Designing a nanobody against an Actinoplanes SseB domain

The target is an SseB protein N-terminal domain-containing protein from Actinoplanes, possibly just one domain of it, and the binder is a 122-residue nanobody. Every structure and outcome here comes from computation, with nothing measured in the lab.

Target sequence: MRWMYAVDPAYEGVEDIPPYAIAGAYPVAADGTPAEELIPNPDYRPSPRALGWPAPANDLEAAVQNAATGHGDDATVRAALLAGTVFVDPAAPIDTPDLHAWTSDRYLPSPGPSHDWRRLPVTALTGTLGTRTLVLNPGTDLEARLPAAALDPR

Starting nanobody: DVQLVESGGGSVQAGGSLRLSCAASGRTSYIYDLAWFRQAPGKEREFVVAIPKVLGEPSYADSVKGRFTISVDNAKDTVYLQMNSLKPEDTAVYYCAATKRTDVSPDDFDYWGLGTQVTVSS

Folding the sequences together gives this model.
């Protein structure tokens, strides 16, 4: 008996496919026709694309989406964060336990032109962050929380 | 890429048993299907058994059903072939093979070991 794998859409055409990116398998009849019923993979992790999430605006958003779905890890998020920029509110209080930042225009709480969002490298935030938690895209589907220690380049 | 090394071959009398091993190395964290093939002198290479790494049951050639059993140790990236009730007709070089193809394809495998000799005497 042969098999036809149902591959997660994010992995179409990918040469090296991890096992968790296989949604299931169809048994194949002698004439080469796949069965109608998929045998699901209980270890399948739907990708952001399979979940219908919007295409990421940048590498940081892609890393956060992948980590949230088990298709990436915290190390990739940290690398993308330290290499990238975020939006911050220059008027935000500095004595709060969370420092809020946004990965792109899409996630800004008031995307209108009346608020002066400041875009800056994440490396410029390390002194301000202190022991606080960095919260990306607060209150949204792509919210991520990173403790200050995770961003320490030491 | 996946690299395959067979071991466990040797000589036995008819009715005996052997256990072959195939150690996989390299980029083994990805999906691939594993198979055993054999080739007797002067004959074409013959399919023995295949096992999907993700879901599904092994598929045996009719000539070995009930006598041979394939198993996989994913922690060691090793596949085994337990060969029982061996016959002189089972004498061949046995090859481990692997493929990363995910579509319905012919029994064409991309990665091959160098083989291990099995000799079954009367």
């Amino acid at each position: 008996m042969r098999w036809m794998y149902a591959v997660d859409p994010a992995y179409e055409g990918v040469e090296d496919i991890p096992p968790y990116a296989i949604a299931g398998a169809y048994p194949v009849a002698a004439d080469g026709t796949p069965a109608e019923e998929l045998i699901p993979n209980p270890d399948y992790r739907p990708s952001p694309r399979a979940l219908g999430w919007p295409a990421p605006a940048n590498d940081l958003e892609a890393a956060v989406q992948n980590a949230a779905t088990g298709h990436g890890d915290d190390a990739t998020v940290r690398a993308a964060l330290l290499a990238g920029t975020v939006f911050v509110d220059p008027a935000a209080p500095i004595d709060t336990p969370d420092l809020h930042a946004w990965t792109s225009d899409r996630y800004l709480p008031s995307p209108g032109p009346s608020h002066d969002w400041r875009r800056l490298p994440v490396t410029a935030l390390t002194g301000t962050l202190g022991t606080r938690t960095l919260v990306l895209n607060p209150g949204t589907d792509l919210e991520a929380r990173l403790p200050a220690a995770a961003l320490d380049p030491r | 890429d996946v690299q395959l090394v067979e071991s466990g071959g040797g000589s036995v009398q008819a009715g005996g048993s052997l256990r072959l091993s195939c150690a996989a190395s390299g980029r083994t964290s990805y999906i691939y299907d594993l198979a055993w093939f054999r080739q007797a002198p002067g004959k074409e290479r013959e399919f023995v058994v295949a096992i999907p790494k993700v879901l599904g049951e092994p598929s045996y050639a009719d000539s070995v059903k009930g006598r041979f059993t394939i198993s996989v140790d994913n922690a060691k990236d090793t596949v085994y072939l337990q060969m029982n009730s061996l016959k002189p007709e089972d004498t061949a070089v046995y090859y481990c093979a692997a493929t990363k193809r995910t579509d319905v394809s012919p029994d064409d495998f991309d990665y091959w070991g160098l083989g291990t000799q099995v000799t079954v005497s009367s």

Residues are numbered sequentially along each chain, without an antibody numbering scheme. The starting design sits against the target's N-terminal region. In CDR1, Tyr30 and Ile31 cover a target loop around Ile17, while Asp33 hydrogen-bonds to target Tyr5. In CDR2, Pro52 rests on target Trp3, Val54 on Pro19 and Ile22, and Leu55 on Gly24, Ile39 and Asn41. Thr102 of CDR3 makes a backbone hydrogen bond with target Tyr5, and both Arg27 and Lys100 form salt bridges to target Asp16.

Each mutant is made from the best design so far and compared with it. Mutations carry forward only if the mutant ranks higher.

1. G56D/E57T ranks lower than the starting design. Both original CDR2 residues only graze target Trp3. Asp56 finds no lasting partner, while Thr57 lies against target Ile39. CDR1 also shifts, with Ile31 giving up contacts on target Tyr5 and Ile17 as Tyr32 gains some. Losing a flexible glycine may strain the loop, but the two mutations cannot be separated.

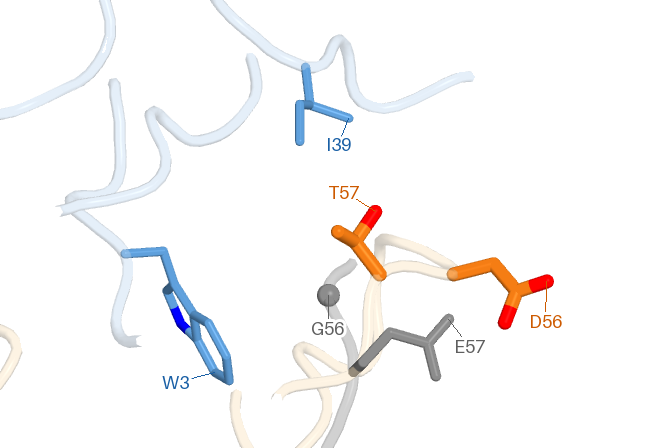
G56D/E57T near target Trp3 and Ile39, with old side chains in gray, new ones in orange and target residues in blue. In every panel, a dashed line is a polar contact in that particular model; a bond that most other predictions lack is treated as absent in the text.

2. L55F/R101F is a far poorer predicted binder. Leu55 fits against target Gly24, Ile39 and Asn41, and Arg101 just brushes target Tyr5. The mutant cannot be placed reliably, so there are no new contacts to compare. A rigid ring may be too bulky at position 55, though removing the charge at 101 could also matter.

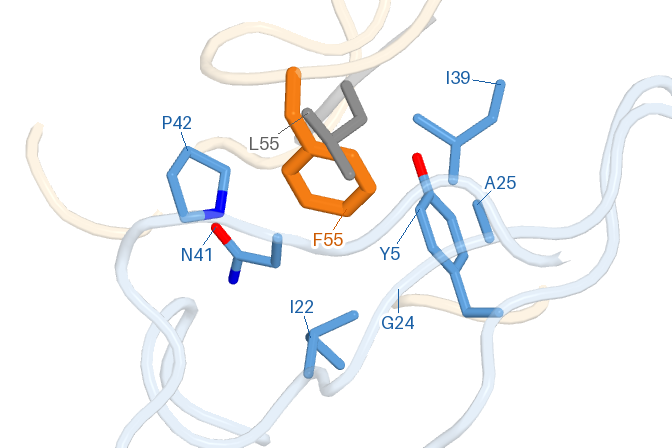
L55F among target Gly24, Ala25, Ile39 and Asn41.

3. Y30R/V54L is strongly disfavored by the calculation, and again no convincing complex emerges. It replaces the ring lying over target Asp16, Ile17 and Pro18 with a long, charged chain, and lengthens the side chain that meets target Pro19 and Ile22. Leucine may crowd that patch, but either mutation could be responsible.

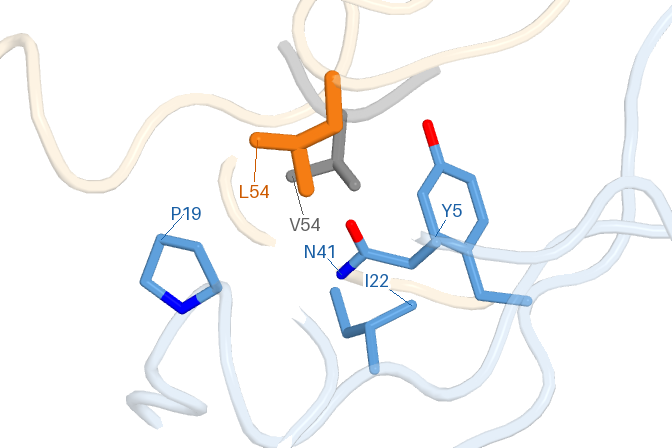
V54L beside target Tyr5, Pro19, Ile22 and Asn41.

4. Y32L/P52S is predicted to stabilize the complex and becomes the best design so far. Tyr32 has no consistent contact, whereas Leu32 nestles against target Tyr5, Pro19 and Ile22, a hydrophobic cluster that suits a branched aliphatic side chain. Ser52 keeps the proline's contact with target Trp3 and adds a hydrogen bond to Tyr5. Elsewhere, Ile31 lets go of target Tyr5 and Ile17, while framework Phe47 reaches target Arg2. Both mutations add interactions, and both are kept.

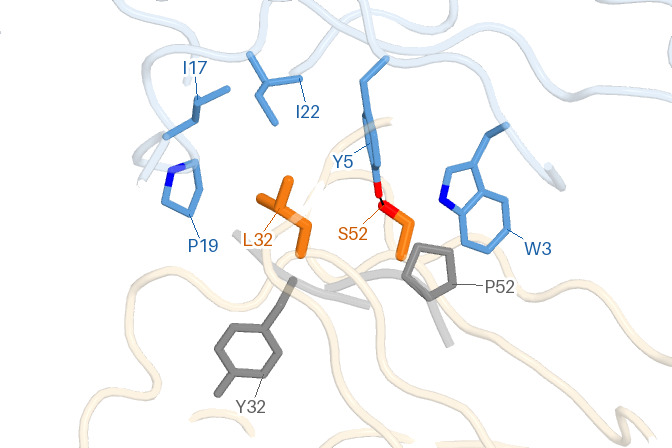
Y32L/P52S with target Trp3, Tyr5, Pro19 and Ile22.

5. S29T/S52A ranks about level with the best design so far. Position 29 skims target Pro19 with either side chain. Ala52 still touches target Trp3 but cannot hydrogen-bond to Tyr5, and Leu32 slips off target Pro19. The serine's hydrogen bond therefore seems dispensable.

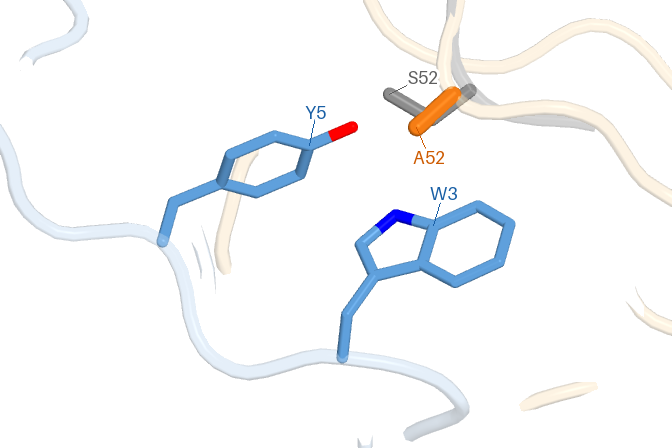
S52A next to target Trp3 and Tyr5.

6. S52F/V54P ranks much lower, with no trustworthy binding arrangement. Ser52 sits against target Trp3 and Tyr5, and Val54 against target Tyr5, Pro19, Ile22 and Asn41. Phenylalanine may overfill the first space, while proline restricts the backbone and could reshape CDR2.

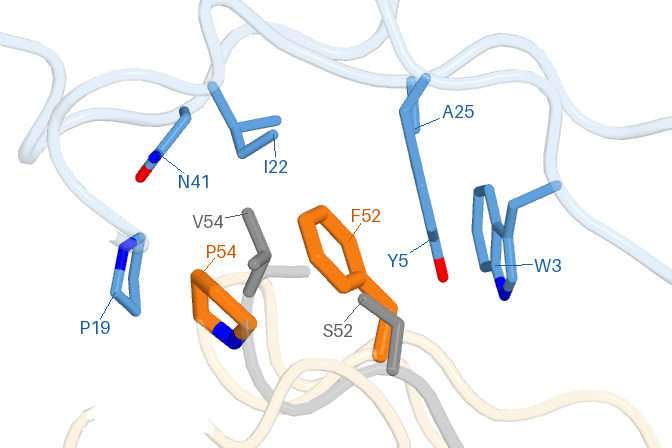
S52F/V54P amid target Trp3, Tyr5, Pro19 and Ile22.

7. Y30F/S59A leaves predicted binding essentially unchanged. Phe30 covers target Asp16, Ile17 and Pro18 just as tyrosine does, suggesting that the hydroxyl adds little. Ala59 settles against target Arg2, which the serine only grazes, to no evident benefit.

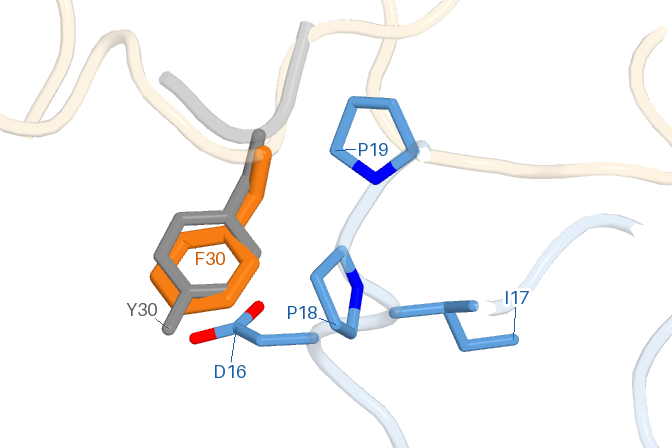
Y30F over target Asp16, Ile17 and Pro18.

8. Y30N/V104T is neither favored nor disfavored. Asn30 loses the ring's contact with target Pro18 but stays on Asp16 and Ile17 and hydrogen-bonds to Asp16. A polar interaction can apparently stand in for some aromatic packing here. Valine and threonine at 104 both scarcely reach target Met1.

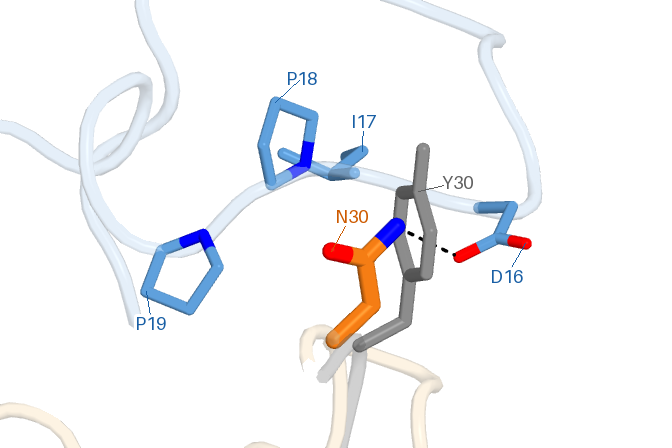
Y30N alongside target Asp16, Ile17 and Pro18.

9. V54W/D103E is predicted to destabilize the complex. Of the valine's four target partners, Tyr5, Pro19, Ile22 and Asn41, tryptophan retains only Pro19, and Leu32 loses its own contact with that proline. Position 103 remains at the fringe near target Met1. The likelier cause is an indole too large for the space that valine fills.

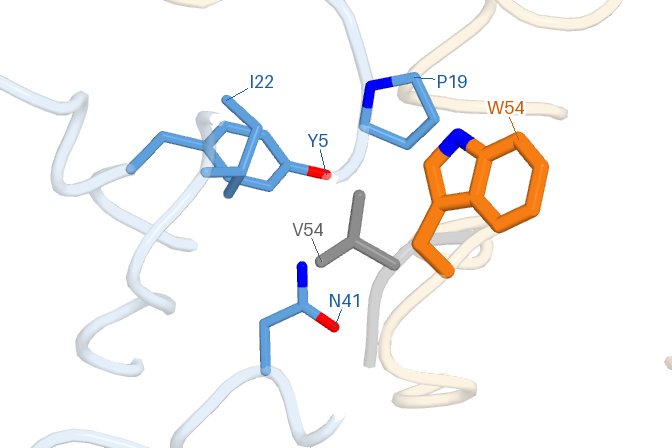
V54W with target Tyr5, Pro19, Ile22 and Asn41.

10. S29G/L55T is a better predicted binder, and both mutations carry forward. Leu55 now touches target Ala25 and Ile39, and the shorter Thr55 keeps both while adding Gly24. A compact, beta-branched residue may lie closer to this strand, where glycine and alanine leave the backbone accessible. Gly29, like serine, hardly meets target Pro19, though it could help by relaxing CDR1.

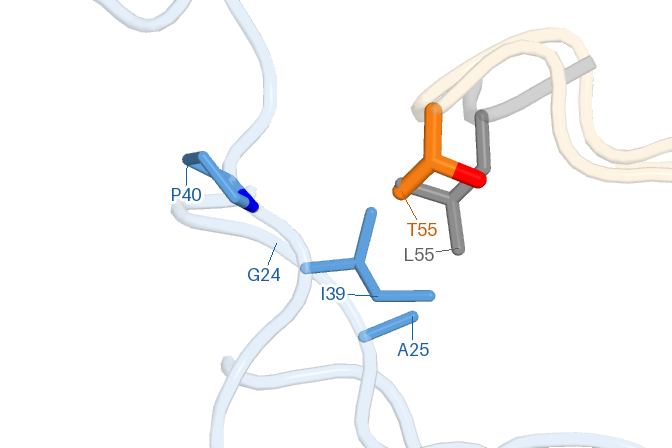
L55T against target Gly24, Ala25 and Ile39.

11. S52P/T102V makes no real difference to the ranking. Pro52 rests on target Trp3 and Tyr5 without the serine's hydrogen bond. Val102 extends the threonine's contact with target Tyr5 to Val7 and Ile17. Meanwhile, Leu32 stops packing against target Tyr5 and Val54 leaves target Ile22, so gains and losses may cancel.

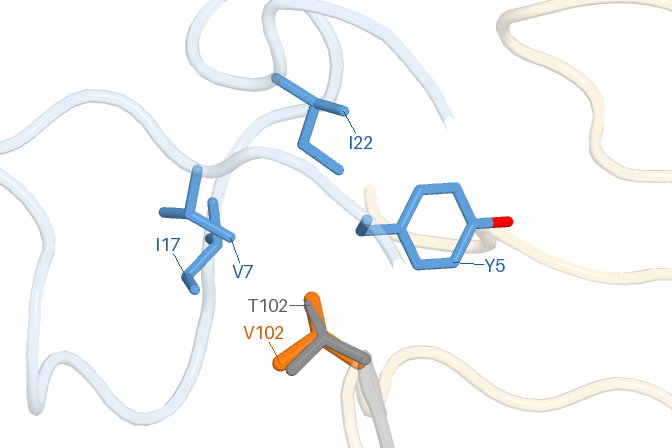
T102V near target Tyr5, Val7 and Ile17.

12. L32V/S52Y is disfavored by the calculation. Leu32 packs against target Tyr5, Pro19 and Ile22 and makes a backbone hydrogen bond to Tyr5, but the shorter valine only skims the area. Tyr52 stays on target Trp3 and reaches Met1, hydrogen-bonding to its backbone. Despite a few gains elsewhere, Asp33 loses target Trp3 and Phe47 loses target Arg2. The pair plausibly underfills one site and crowds the other.

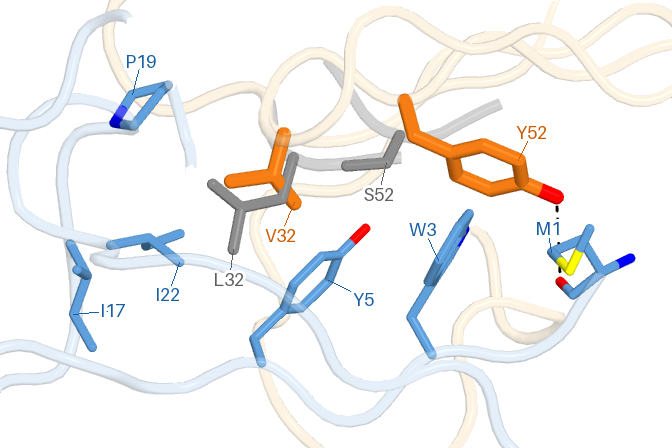
L32V/S52Y with target Met1, Trp3, Tyr5, Pro19 and Ile22.

13. E57Y/K100R ranks about the same. Tyr57 leans on target Ile39 as glutamate does, and Arg100 preserves the lysine's salt bridge with target Asp16. Either positive side chain appears to serve that acidic partner.

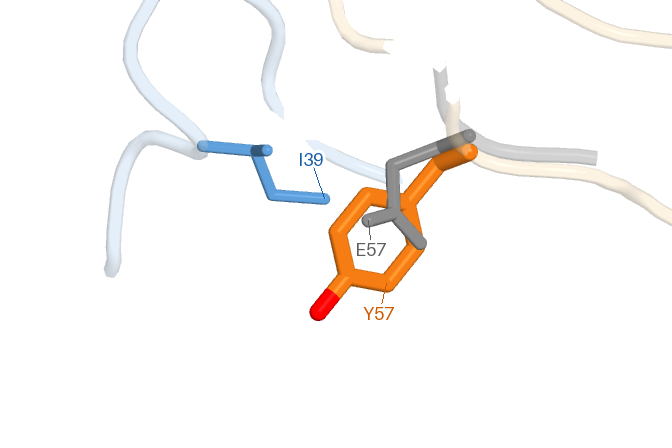
E57Y beside target Ile39.

14. T55I/E57R has little effect on predicted stability. Ile55 matches the threonine's contacts with target Gly24, Ala25 and Ile39, hinting that shape matters more than the hydroxyl. Arg57 still touches target Ile39 despite the reversed charge. Leu32 loses its backbone hydrogen bond to target Tyr5 without an apparent net cost.

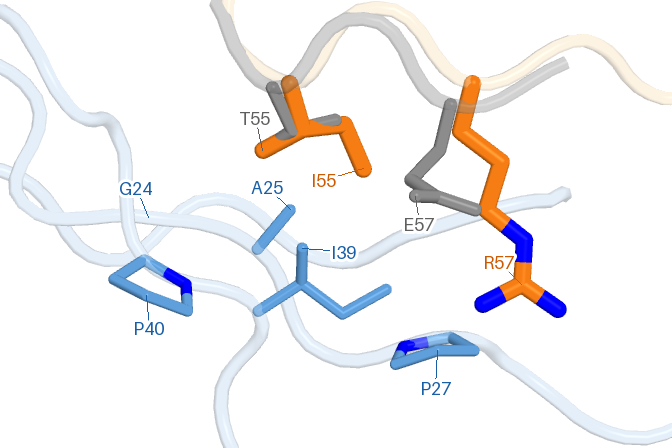
T55I/E57R near target Gly24, Ala25 and Ile39.

15. P58L/P106Y comes out even with the best design so far. Position 58 stays at the edge of target Trp3. Tyr106 trades the proline's backbone hydrogen bond to target Arg2 for packing against Met1 and Arg2, while Glu57 gains target Trp3 and Ser59 gains Arg2. Extra contact around this possibly flexible chain end seems to be worth little.

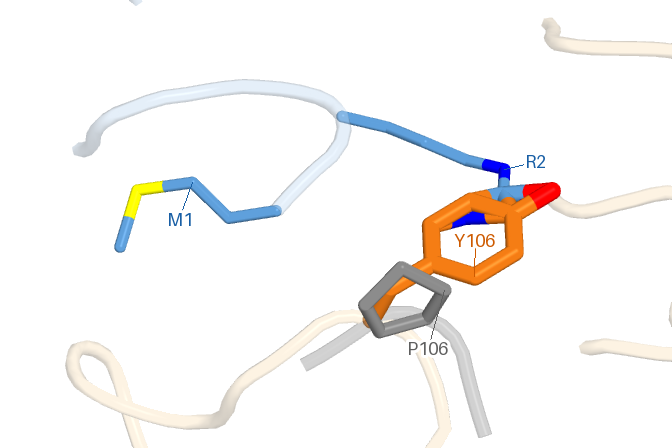
P106Y by target Met1 and Arg2.

16. S52P/S105T is a comparable predicted binder. Pro52 again packs against target Trp3 and Tyr5 without the hydrogen bond, and Thr105 loses the serine's faint contact with target Met1. Leu32 comes away from target Tyr5, and Val54 from target Ile22. The contacts do not explain why these losses are tolerated.

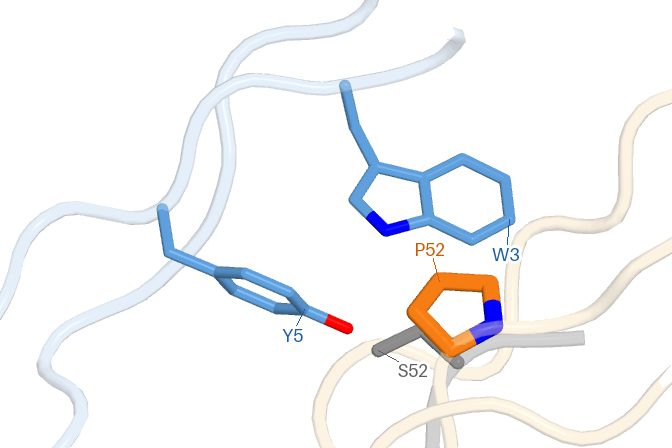
S52P against target Trp3 and Tyr5.

The best design overall is mutant 10, which carries S29G/Y32L/P52S/L55T. It ranks far higher than the starting design, although its predicted interface is only moderately confident.

Final nanobody: DVQLVESGGGSVQAGGSLRLSCAASGRTGYILDLAWFRQAPGKEREFVVAISKVTGEPSYADSVKGRFTISVDNAKDTVYLQMNSLKPEDTAVYYCAATKRTDVSPDDFDYWGLGTQVTVSS

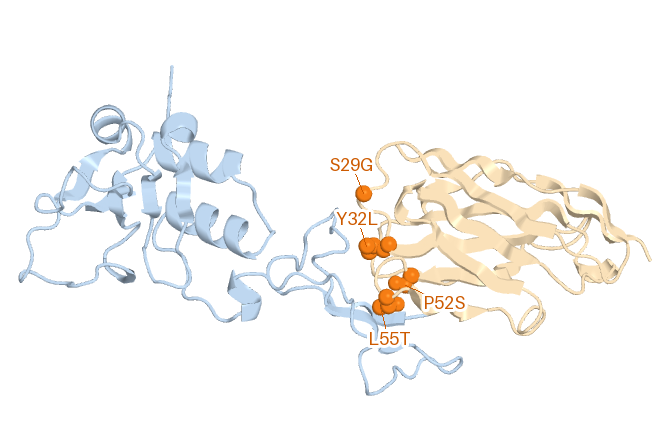
The final complex, with the target in pale blue, the nanobody in pale orange and side chains that differ from the start as orange spheres.

The predictions favor a binder that fits compact side chains around target Trp3, Tyr5 and the hydrophobic patch at Pro19 and Ile22. Leucine at binder position 32 and valine at 54 cover that patch, while Asp33 hydrogen-bonds to both target aromatics. Position 52 suits a small residue, whether serine, alanine or proline. Threonine or isoleucine at 55 fits against target Gly24, Ala25 and Ile39, and lysine or arginine at 100 pairs with target Asp16. There is more freedom at binder position 30, which accepts tyrosine, phenylalanine or asparagine, and at 57, which accepts either charge or a ring.

The calculation disfavors every mutant with an aromatic at binder position 52, 54 or 55, every one that replaces Val54, and the one that shortens Leu32. Because mutations come in pairs, these warnings are inferences. Together they suggest preserving the close fit of CDR1 and CDR2, since neither added bulk there nor extra contacts near target Met1 improve predicted binding.